Substitutions in a nanobody against a TusA family sulfurtransferase

The target is a sulfurtransferase TusA family protein from Methanosarcinales: METLDSRGRYCPIPLFHTKRKLEDMSSGDVLEVISDDVTAQETIPRWCQMHDHEIVSIEELNGHFKISVRKC

The starting nanobody, numbered sequentially rather than by an antibody scheme: QVQLVESGGGLVQVGGSLRLSCVVSGSDSEWGSRGWYRQAPGKRREMVADIQSDGIKIYAGSVKGRFTISRDNAKKTSYLQMNNVKPEDTGVYYCRLRESGPYWGQGTQVTVSS

Modelled complex:
Amino acid sequence: METLDSRGRYCPIPLFHTKRKLEDMSSGDVLEVISDDVTAQETIPRWCQMHDHEIVSIEELNGHFKISVRKC
Amino acid sequence: QVQLVESGGGLVQVGGSLRLSCVVSGSDSEWGSRGWYRQAPGKRREMVADIQSDGIKIYAGSVKGRFTISRDNAKKTSYLQMNNVKPEDTGVYYCRLRESGPYWGQGTQVTVSS
């Protein structure tokens, strides 16, 4: 499991970093993306699902979100 | 003032089905994303499903294939169809509207009994 802290970054940066990180990971690995960008809250899960990655969880935290994605 | 009202929660047997509804009032936008989240005791509130403004549906892996999110923009209502429910689906289910800020309903309890 790897963690990408993208807080303080805004669209399209959080999505771009998520894409880059997933490209370097092995199938079955989990990436935790931490973001406080309201746009990334929609675009990251959408992009991941569109590219056949599993949305393991999305947790609401105070002022940010933790998006856990399994590379498939 | 935006208000979200959930309904349809209750007791359901393992393997059963339940349909949740969320009516939005006070919003002039049919364009916002509608979501369903749940919270089990001692856990953080987690996404179950989201239907985005353009109709794209996102599901948590734990419910994919069992739950279906939909919306009726004319009725300002979103729905969560829960099929083949499991004990881990027990929790308070909240609907969410995302526009200028997150709006939450009060929650509706779903309890899965064996």
């Amino acid at each position: 499991m790897e963690t990408l802290d993208s807080r303080g970054r805004y669209c399209p940066i959080p999505l771009f970093h998520t894409k880059r990180k997933l490209e370097d990971m092995s199938s079955g690995d989990v990436l935790e993306v931490i973001s406080d960008d309201v746009t990334a809250q929609e675009t990251i899960p959408r992009w991941c699902q569109m590219h056949d990655h599993e949305i393991v969880s999305i947790e609401e935290l105070n002022g940010h979100f933790k998006i856990s994605v399994r590379k498939c | 003032q935006v208000q979200l009202v959930e309904s349809g929660g209750g007791l359901v047997q393992v393997g059963g089905s339940l349909r949740l509804s969320c009516v939005v009032s006070g919003s002039d936008s049919e364009w916002g994303s509608r979501g369903w989240y749940r919270q089990a005791p001692g856990k953080r509130r987690e996404m179950v499903a989201d239907i985005q403004s353009d109709g794209i549906k996102i599901y948590a892996g734990s419910v994919k294939g069992r739950f279906t999110i939909s919306r009726d923009n004319a009725k300002k209502t979103s729905y969560l169809q829960m099929n083949n429910v499991k004990p881990e689906d027990t929790g308070v289910y909240y609907c969410r509207l995302r526009e200028s800020g997150p709006y939450w309903g009060q929650g509706t309890q779903v309890t899965v009994s064996s």

All structures and binding effects described here are inferred by computation, and none has been measured.

Mutant 1. The starting nanobody, our first template, receives p.Ile58Thr, p.Tyr59Trp and p.Arg96Leu. In its CDR2, Ile58 rests against target Pro45, Arg46 and Gln49, and the Tyr59 backbone hydrogen-bonds to target Gln49; in CDR3, Arg96 pairs with target Glu60. With these substitutions in place, predicted binding is far weaker, and the template stays. No reliable docking emerges. Losing hydrophobic surface and a salt bridge together could be responsible, but the three effects cannot be separated.

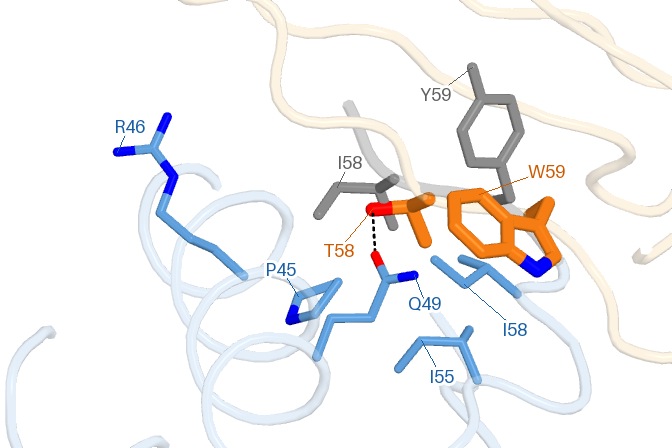
Binder p.Ile58Thr and p.Tyr59Trp near target Pro45, Arg46, Gln49, Ile55 and Ile58, with old side chains gray, new ones orange and target residues blue. Only one of the repeated predictions is pictured each time, with dashes for its possible hydrogen bonds; the description keeps to bonds found in a majority of the models.

Mutant 2. The substitution p.Gln52Leu removes a CDR2 glutamine that lies against target Glu42 and hydrogen-bonds to its backbone and to target Arg46. This mutant is predicted to bind more tightly and becomes the template. Leucine packs against both residues, while binder Ser53 gains backbone and side-chain hydrogen bonds to Glu42. The aliphatic stems of these charged target residues probably make a good seat for leucine, with the neighboring serine taking over the polar work.

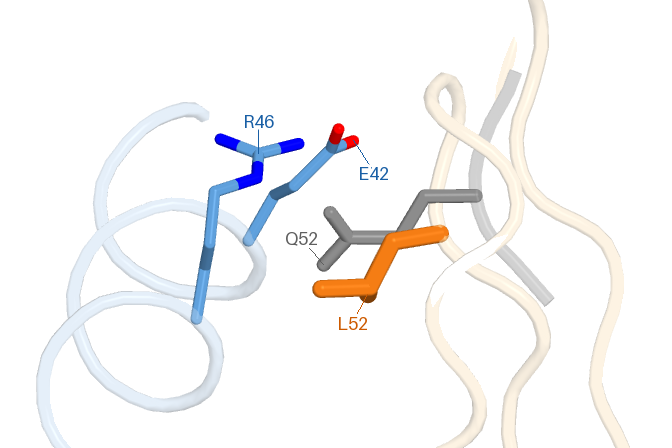
Binder p.Gln52Leu beside target Glu42 and Arg46.

Mutant 3. Next, p.Tyr59Phe takes the hydroxyl off a CDR2 residue that now only grazes target Ile55. Modelled engagement of the target is essentially unchanged, so the template keeps tyrosine. Phenylalanine makes the same glancing contact, suggesting that the hydroxyl contributes little.

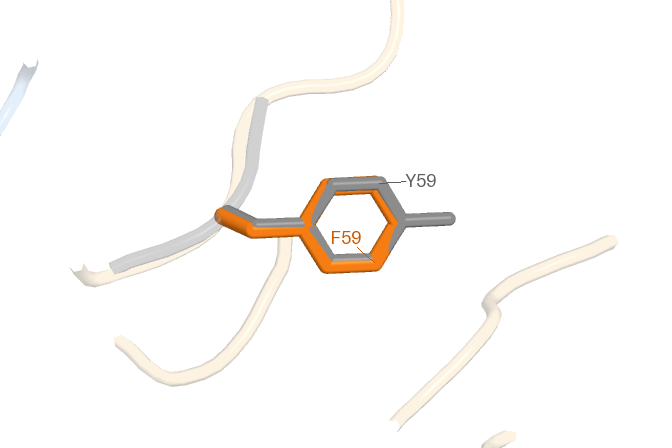
Binder p.Tyr59Phe, with no target residue close enough to draw.

Mutant 4. In CDR3, p.Glu99Asp shortens an acidic side chain that has no consistent contact with the target. The prediction is that complex formation is unaffected, and the template stays. Aspartate keeps the charge and also makes no lasting contact, so there is presumably little for the target to sense.

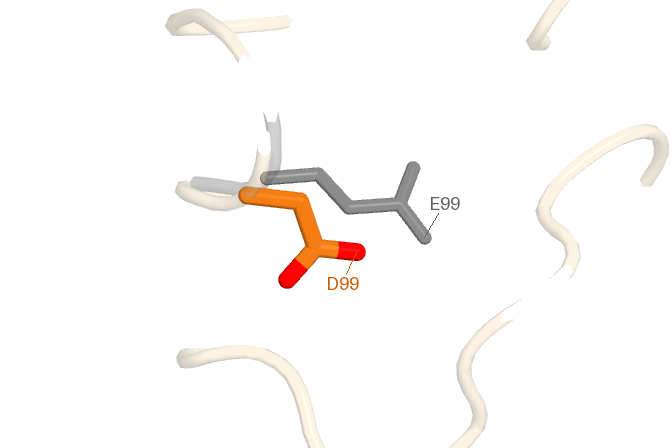
Binder p.Glu99Asp, with no target residue in drawing range.

Mutant 5. Also in CDR3, p.Pro102Val replaces a proline with no stable partner on the target. Introduced into the binder, it leaves the computed affinity about the same and is not retained. Valine just brushes target Val38, apparently too lightly to matter.

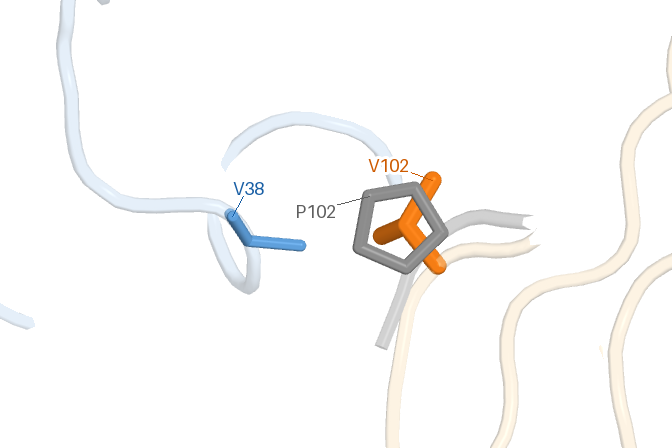
Binder p.Pro102Val near target Val38.

Mutant 6. This mutant combines p.Trp31Ser in CDR1 with p.Lys57Asn and p.Tyr59Phe in CDR2. Trp31 has no lasting target contact, the Lys57 backbone hydrogen-bonds to target Gln49, and Tyr59 skims target Ile55. With all three in place, predicted binding is stronger, and this becomes the template. The new residues behave much like the old. Elsewhere, binder Tyr37 and Arg96 trade target Glu60 for Phe65, and binder Ile58 loses its packing on target Gln49. These shifts do not clearly explain the gain. Phe59 was neutral alone, but we cannot assign the credit among the three.

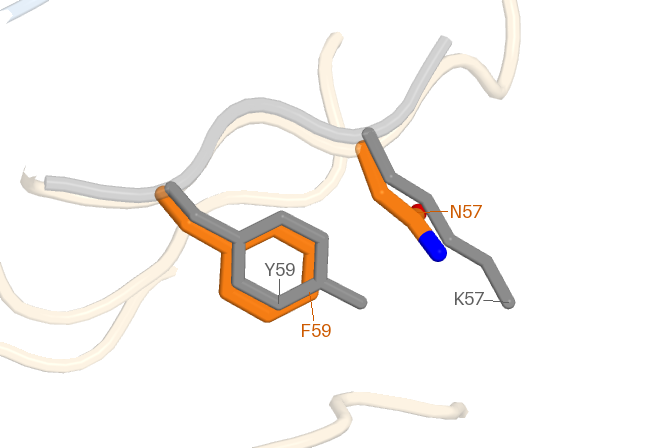
Binder p.Lys57Asn and p.Tyr59Phe, with no target residue close enough to draw.

Mutant 7. Here p.Leu52Thr, p.Asp54Asn and p.Arg98Lys come together. Leu52 lies on target Glu42 and Arg46, CDR2 Asp54 forms a salt bridge with that arginine, and CDR3 Arg98 touches target Val38 and pairs with Glu42. The mutant is predicted to bind far less tightly, with no convincing placement on the target, and is dropped. A smaller side chain at 52, a lost charge at 54 and a lost guanidinium at 98 could each contribute.

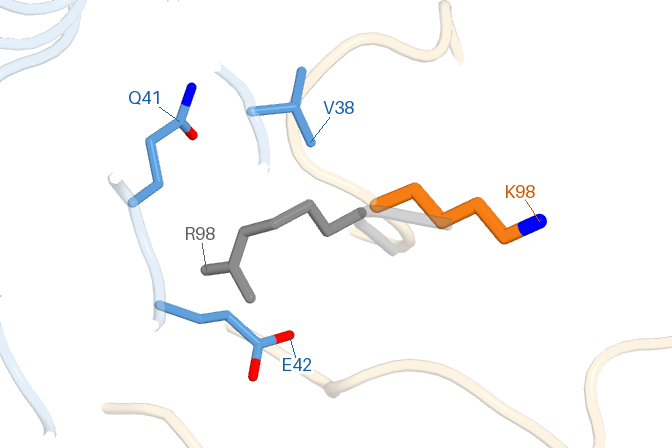
Binder p.Arg98Lys, laid onto the template's pose, near target Val38, Gln41 and Glu42.

Mutant 8. The substitution p.Ile56Phe enlarges a CDR2 side chain that packs only against target Arg46. Modelled engagement intensifies, and Phe56 joins the template. The ring covers target Arg46, Gln49 and Met50, and a broad aromatic face plausibly suits these long side chains on the helix. The rest of the interface adjusts: binder Ile58 regains target Gln49, Tyr37 returns to target Glu60 and Arg44 meets target Glu59, while framework Arg45 and Gly61 lose backbone hydrogen bonds to target Glu60 and Val56.

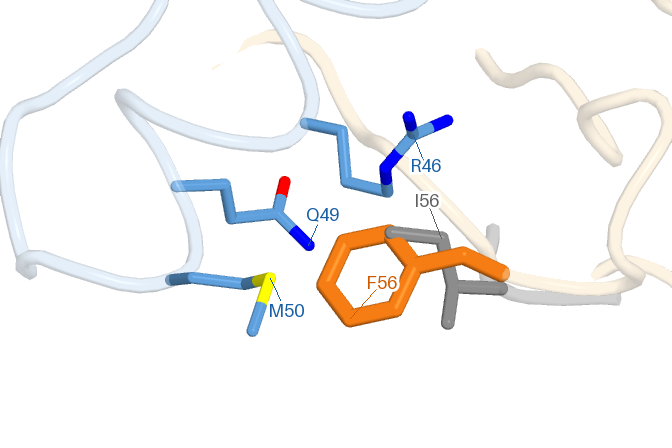
Binder p.Ile56Phe with target Arg46, Gln49 and Met50.

Mutant 9. At the same position, p.Phe56Met exchanges the ring lying across target Arg46, Gln49 and Met50 for a flexible chain. In the model this disfavors complex formation, so phenylalanine stays. Methionine reaches Arg46 and Gln49 but misses Met50, and binder Ile58 and Phe59 lose contacts with Gln49. The framework backbone bonds return without making up the difference. Hydrophobicity alone seems insufficient here; the breadth of the ring probably matters.

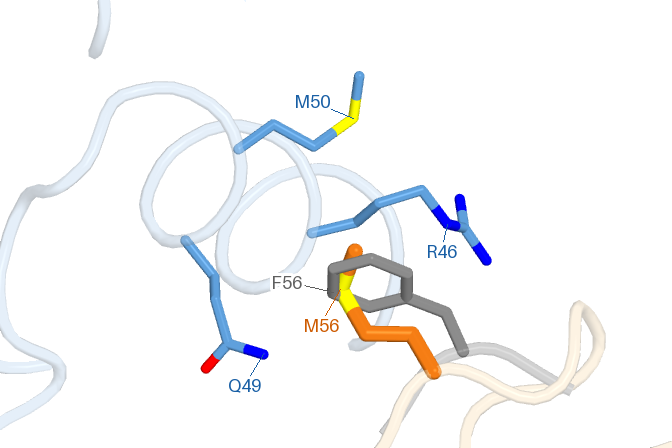
Binder p.Phe56Met with target Arg46, Gln49 and Met50.

Mutant 10. Now p.Leu52Trp, p.Ile58Thr and p.Arg98Gln are combined. Leu52 sits on target Glu42 and Arg46, binder Ile58 on target Pro45, Gln49 and Ile55, and Arg98 now lies against target Gln41 and pairs with Glu60. Together they severely compromise the predicted affinity, and the template stays. No trustworthy complex is obtained. Crowding at 52, poorer packing at 58 and the missing charge at 98 are all candidates. Thr58 also appeared in mutant 1, but again it has company.

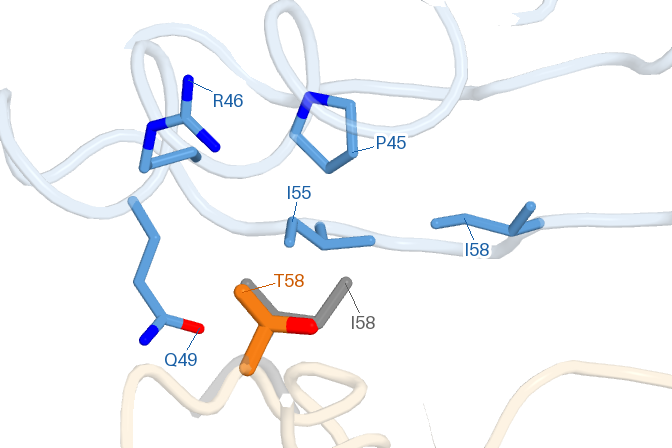
Binder p.Ile58Thr, laid onto the template's pose, near target Pro45, Arg46, Gln49, Ile55 and Ile58.

Mutant 11. The substitution p.Phe59Ile alters a residue whose backbone hydrogen-bonds to target Gln49 in the current template. With isoleucine in place, predicted binding is far weaker, and Phe59 is kept. That bond survives, but binder Ser53 loses its backbone bond to target Glu42 and Arg44 its packing on target Glu59. The local contacts do not explain so large a drop. Since tyrosine and phenylalanine were interchangeable, an aromatic ring may help hold CDR2 in shape.

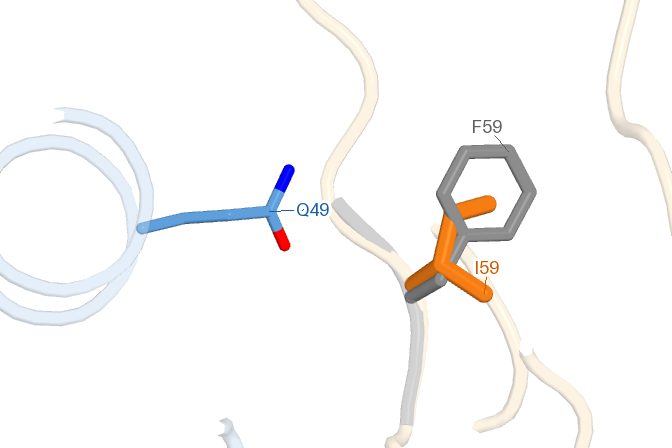
Binder p.Phe59Ile near target Gln49.

Mutant 12. In CDR2, p.Ser53Gln lengthens the serine that hydrogen-bonds to target Glu42 through both backbone and side chain. The mutant is predicted to bind less tightly and is set aside. Glutamine finds no steady partner, binder Phe56 and Ile58 slip off target Gln49, and Arg44 loses its salt bridge to target Glu59. A short hydroxyl side chain probably meets the carboxylate at a distance that a longer donor cannot match.

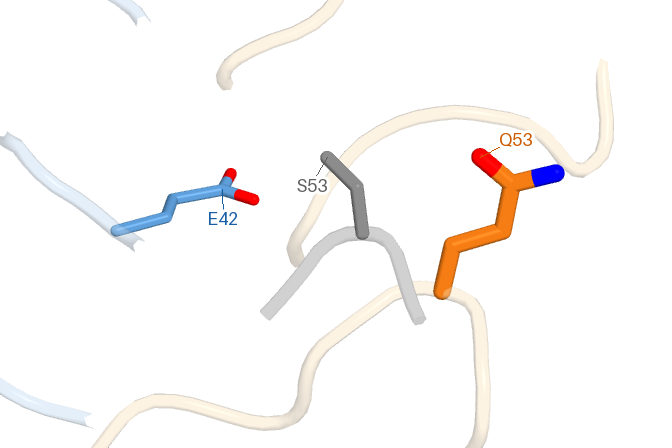
Binder p.Ser53Gln near target Glu42.

Mutant 13. This mutant carries p.Leu52Phe, p.Asp54Lys and p.Asn57Arg, all in CDR2. Leu52 contacts target Glu42 and Arg46, Asp54 pairs with Arg46, and the Asn57 backbone bonds to target Gln49. Modelled engagement wanes sharply, and the template stays. Arg57 keeps the backbone bond, but Phe52 touches only Glu42, Lys54 has no stable contact, and binder Ser53 loses both bonds to Glu42. Reversing the charge beside target Arg46 is a reasonable suspect, though it is not tested alone.

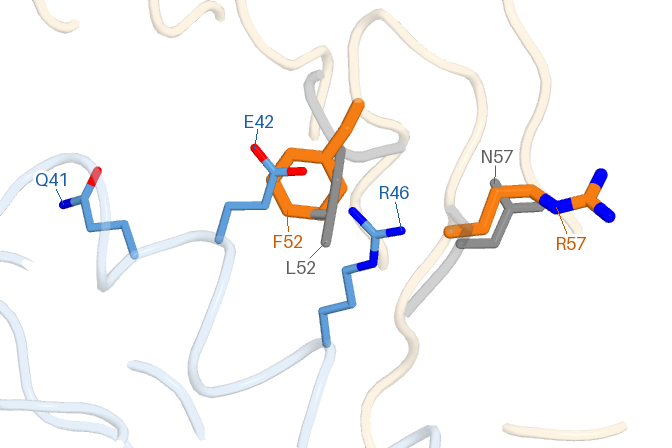
Binder p.Leu52Phe and p.Asn57Arg with target Gln41, Glu42 and Arg46.

Mutant 14. With p.Ser53His, an imidazole replaces the hydroxyl of the serine that bonds twice to target Glu42. This is expected to disfavor complex formation, so serine remains. Histidine only skims Glu42, making neither bond, and binder Ile58 loses target Ile55. As with glutamine, the ability to donate a hydrogen bond seems of little use if the side chain is too large.

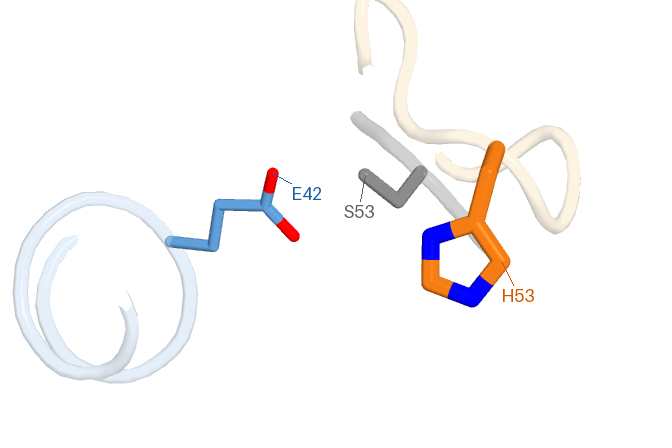
Binder p.Ser53His near target Glu42.

Mutant 15. The substitution p.Arg98Glu reverses the charge of the CDR3 residue that lies against target Gln41 and pairs with Glu60. Introduced into the binder, it compromises the computed affinity and is not kept. Glu98 sits close to the like-charged Glu60, which also loses binder Tyr37, although binder Pro102 gains contact with it. Exchanging attraction for repulsion is the likely cost.

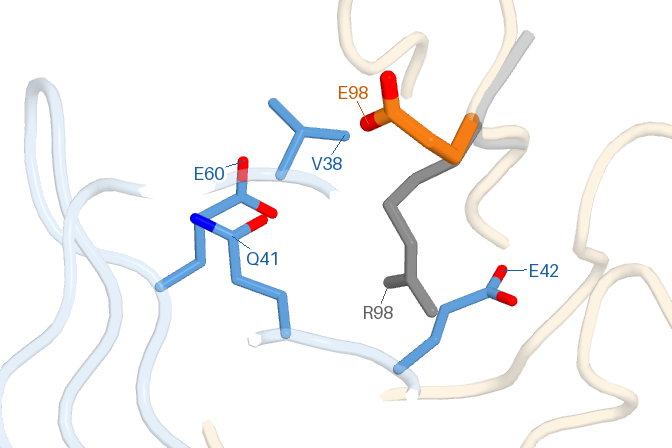
Binder p.Arg98Glu with target Val38, Gln41, Glu42 and Glu60.

Mutant 16. Next, p.Arg98Leu puts a nonpolar side chain in place of the same arginine, the partner of target Gln41 and Glu60. With leucine there, predicted binding is far weaker, and Arg98 stays. Packing on Gln41 persists, but the salt bridge goes, as do the contacts of binder Tyr37 with target Glu60 and binder Ile58 with target Ile55. Both single substitutions at 98 point to the value of the positive charge, though the contacts do not explain why leucine fares worse than glutamate.

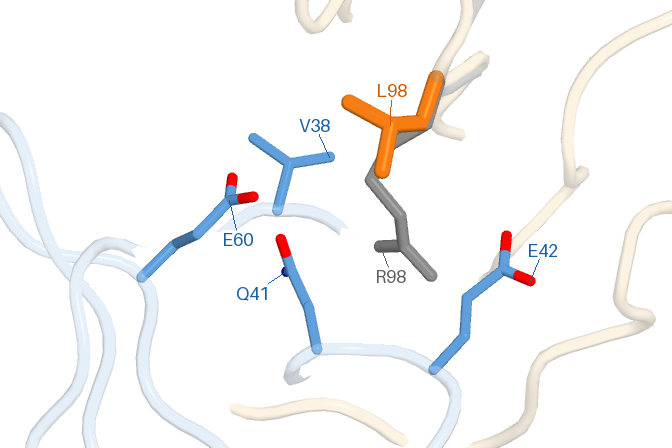
Binder p.Arg98Leu with target Val38, Gln41, Glu42 and Glu60.

Mutant 17. Here p.Ser33Pro in CDR1 accompanies p.Gly55Asp and p.Phe59Tyr in CDR2. Ser33 grazes target Glu42, Gly55 has no regular target contact, and the Phe59 backbone bonds to target Gln49. The mutant is predicted to bind far less tightly and is dropped. Tyr59 keeps its bond, Pro33 and Asp55 make no steady contacts, and binder Arg98 loses target Gln41 and Glu60. Tyrosine was tolerated earlier, so adding a proline or removing a glycine may distort the loops, but neither is isolated.

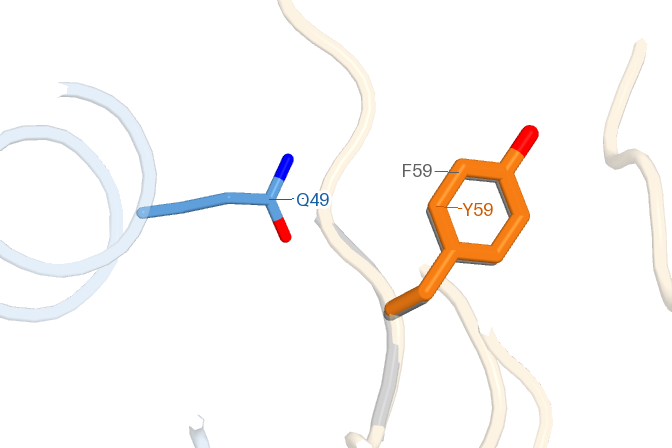
Binder p.Phe59Tyr near target Gln49.

Mutant 18. The substitution p.Asn57Tyr places a ring on a CDR2 residue that holds target Gln49 through its backbone. Modelled engagement remains about the same, and the template keeps asparagine. Tyrosine makes the same bond, as lysine and arginine did, which suggests that this contact depends little on the side chain.

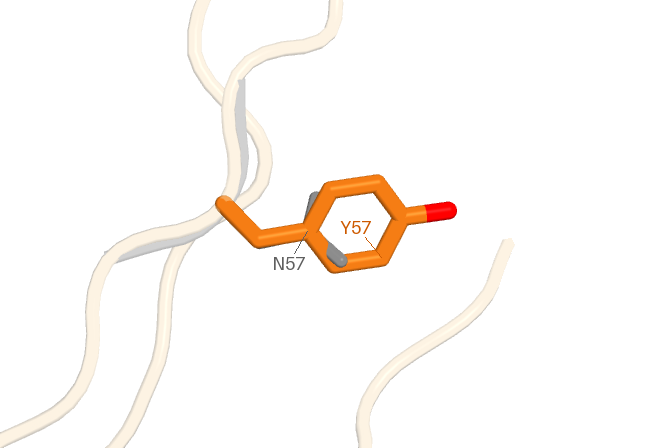
Binder p.Asn57Tyr, with no target residue in drawing range.

Mutant 19. With p.Phe56Arg, a positive side chain replaces the ring covering target Arg46, Gln49 and Met50. In the model this strongly disfavors complex formation, and Phe56 stays. Arg56 packs only on Arg46, bringing like charges together, and binder Phe59 loses its bond to Gln49. Restored framework backbone bonds and a new hydrogen bond from binder Arg96 to target Gln41 do not compensate. Repulsion probably adds to the loss of coverage already seen with methionine.

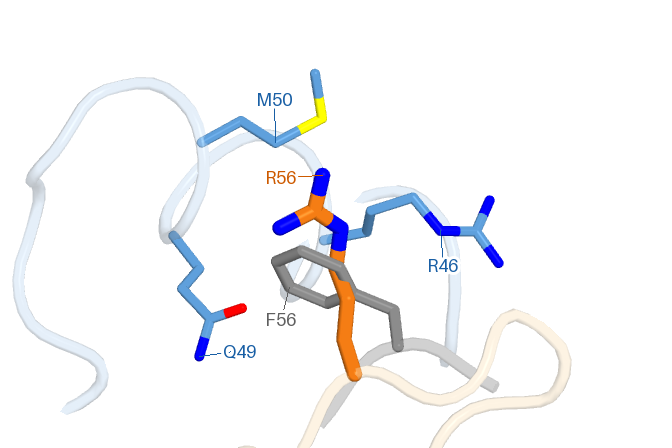
Binder p.Phe56Arg with target Arg46, Gln49 and Met50.

The best design overall is mutant 8, which carries p.Trp31Ser, p.Gln52Leu, p.Ile56Phe, p.Lys57Asn and p.Tyr59Phe. Its interface is modelled with confidence, and it is predicted to bind far better than the starting nanobody.

Its sequence is: QVQLVESGGGLVQVGGSLRLSCVVSGSDSESGSRGWYRQAPGKRREMVADILSDGFNIFAGSVKGRFTISRDNAKKTSYLQMNNVKPEDTGVYYCRLRESGPYWGQGTQVTVSS

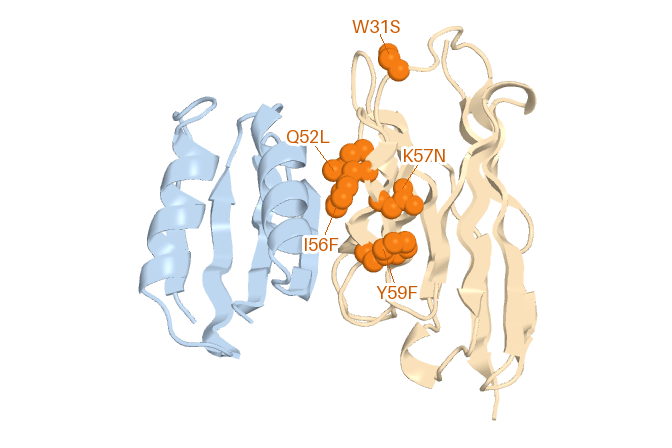
The whole final complex, with the target pale blue, the binder pale orange and the side chains that differ from the start as orange spheres.

For this target, the predictions favor a CDR2 that covers the helical face running from Glu42 to Met50. On the binder, that means leucine at 52 against target Glu42 and Arg46, a small serine at 53 bonding to Glu42, and a broad aromatic ring at 56 across Arg46, Gln49 and Met50. Binder Asp54 supplies a countercharge to target Arg46, and binder Ile58 packs on target Pro45, Gln49 and Ile55, although neither is tested alone. Binder positions 57 and 59 hold target Gln49 by their backbones; 57 accepts different side chains, whereas 59 appears to need phenylalanine or tyrosine.

Along the target's strands, the predictions favor positive charge facing the glutamates, with the clearest evidence for binder Arg98 at target Glu60. In the final model binder Arg96, Tyr37 and Trp104 also gather around Glu60, and Arg44 pairs with target Glu59. Framework Met47 and Gly61 make backbone hydrogen bonds to target Ile58 and Ile55. The changes tried at binder 99 and 102 make little difference.

The models argue against enlarging binder 53, giving up the ring at 56 or 59, removing the positive charge at 98, and placing a positive side chain against target Arg46.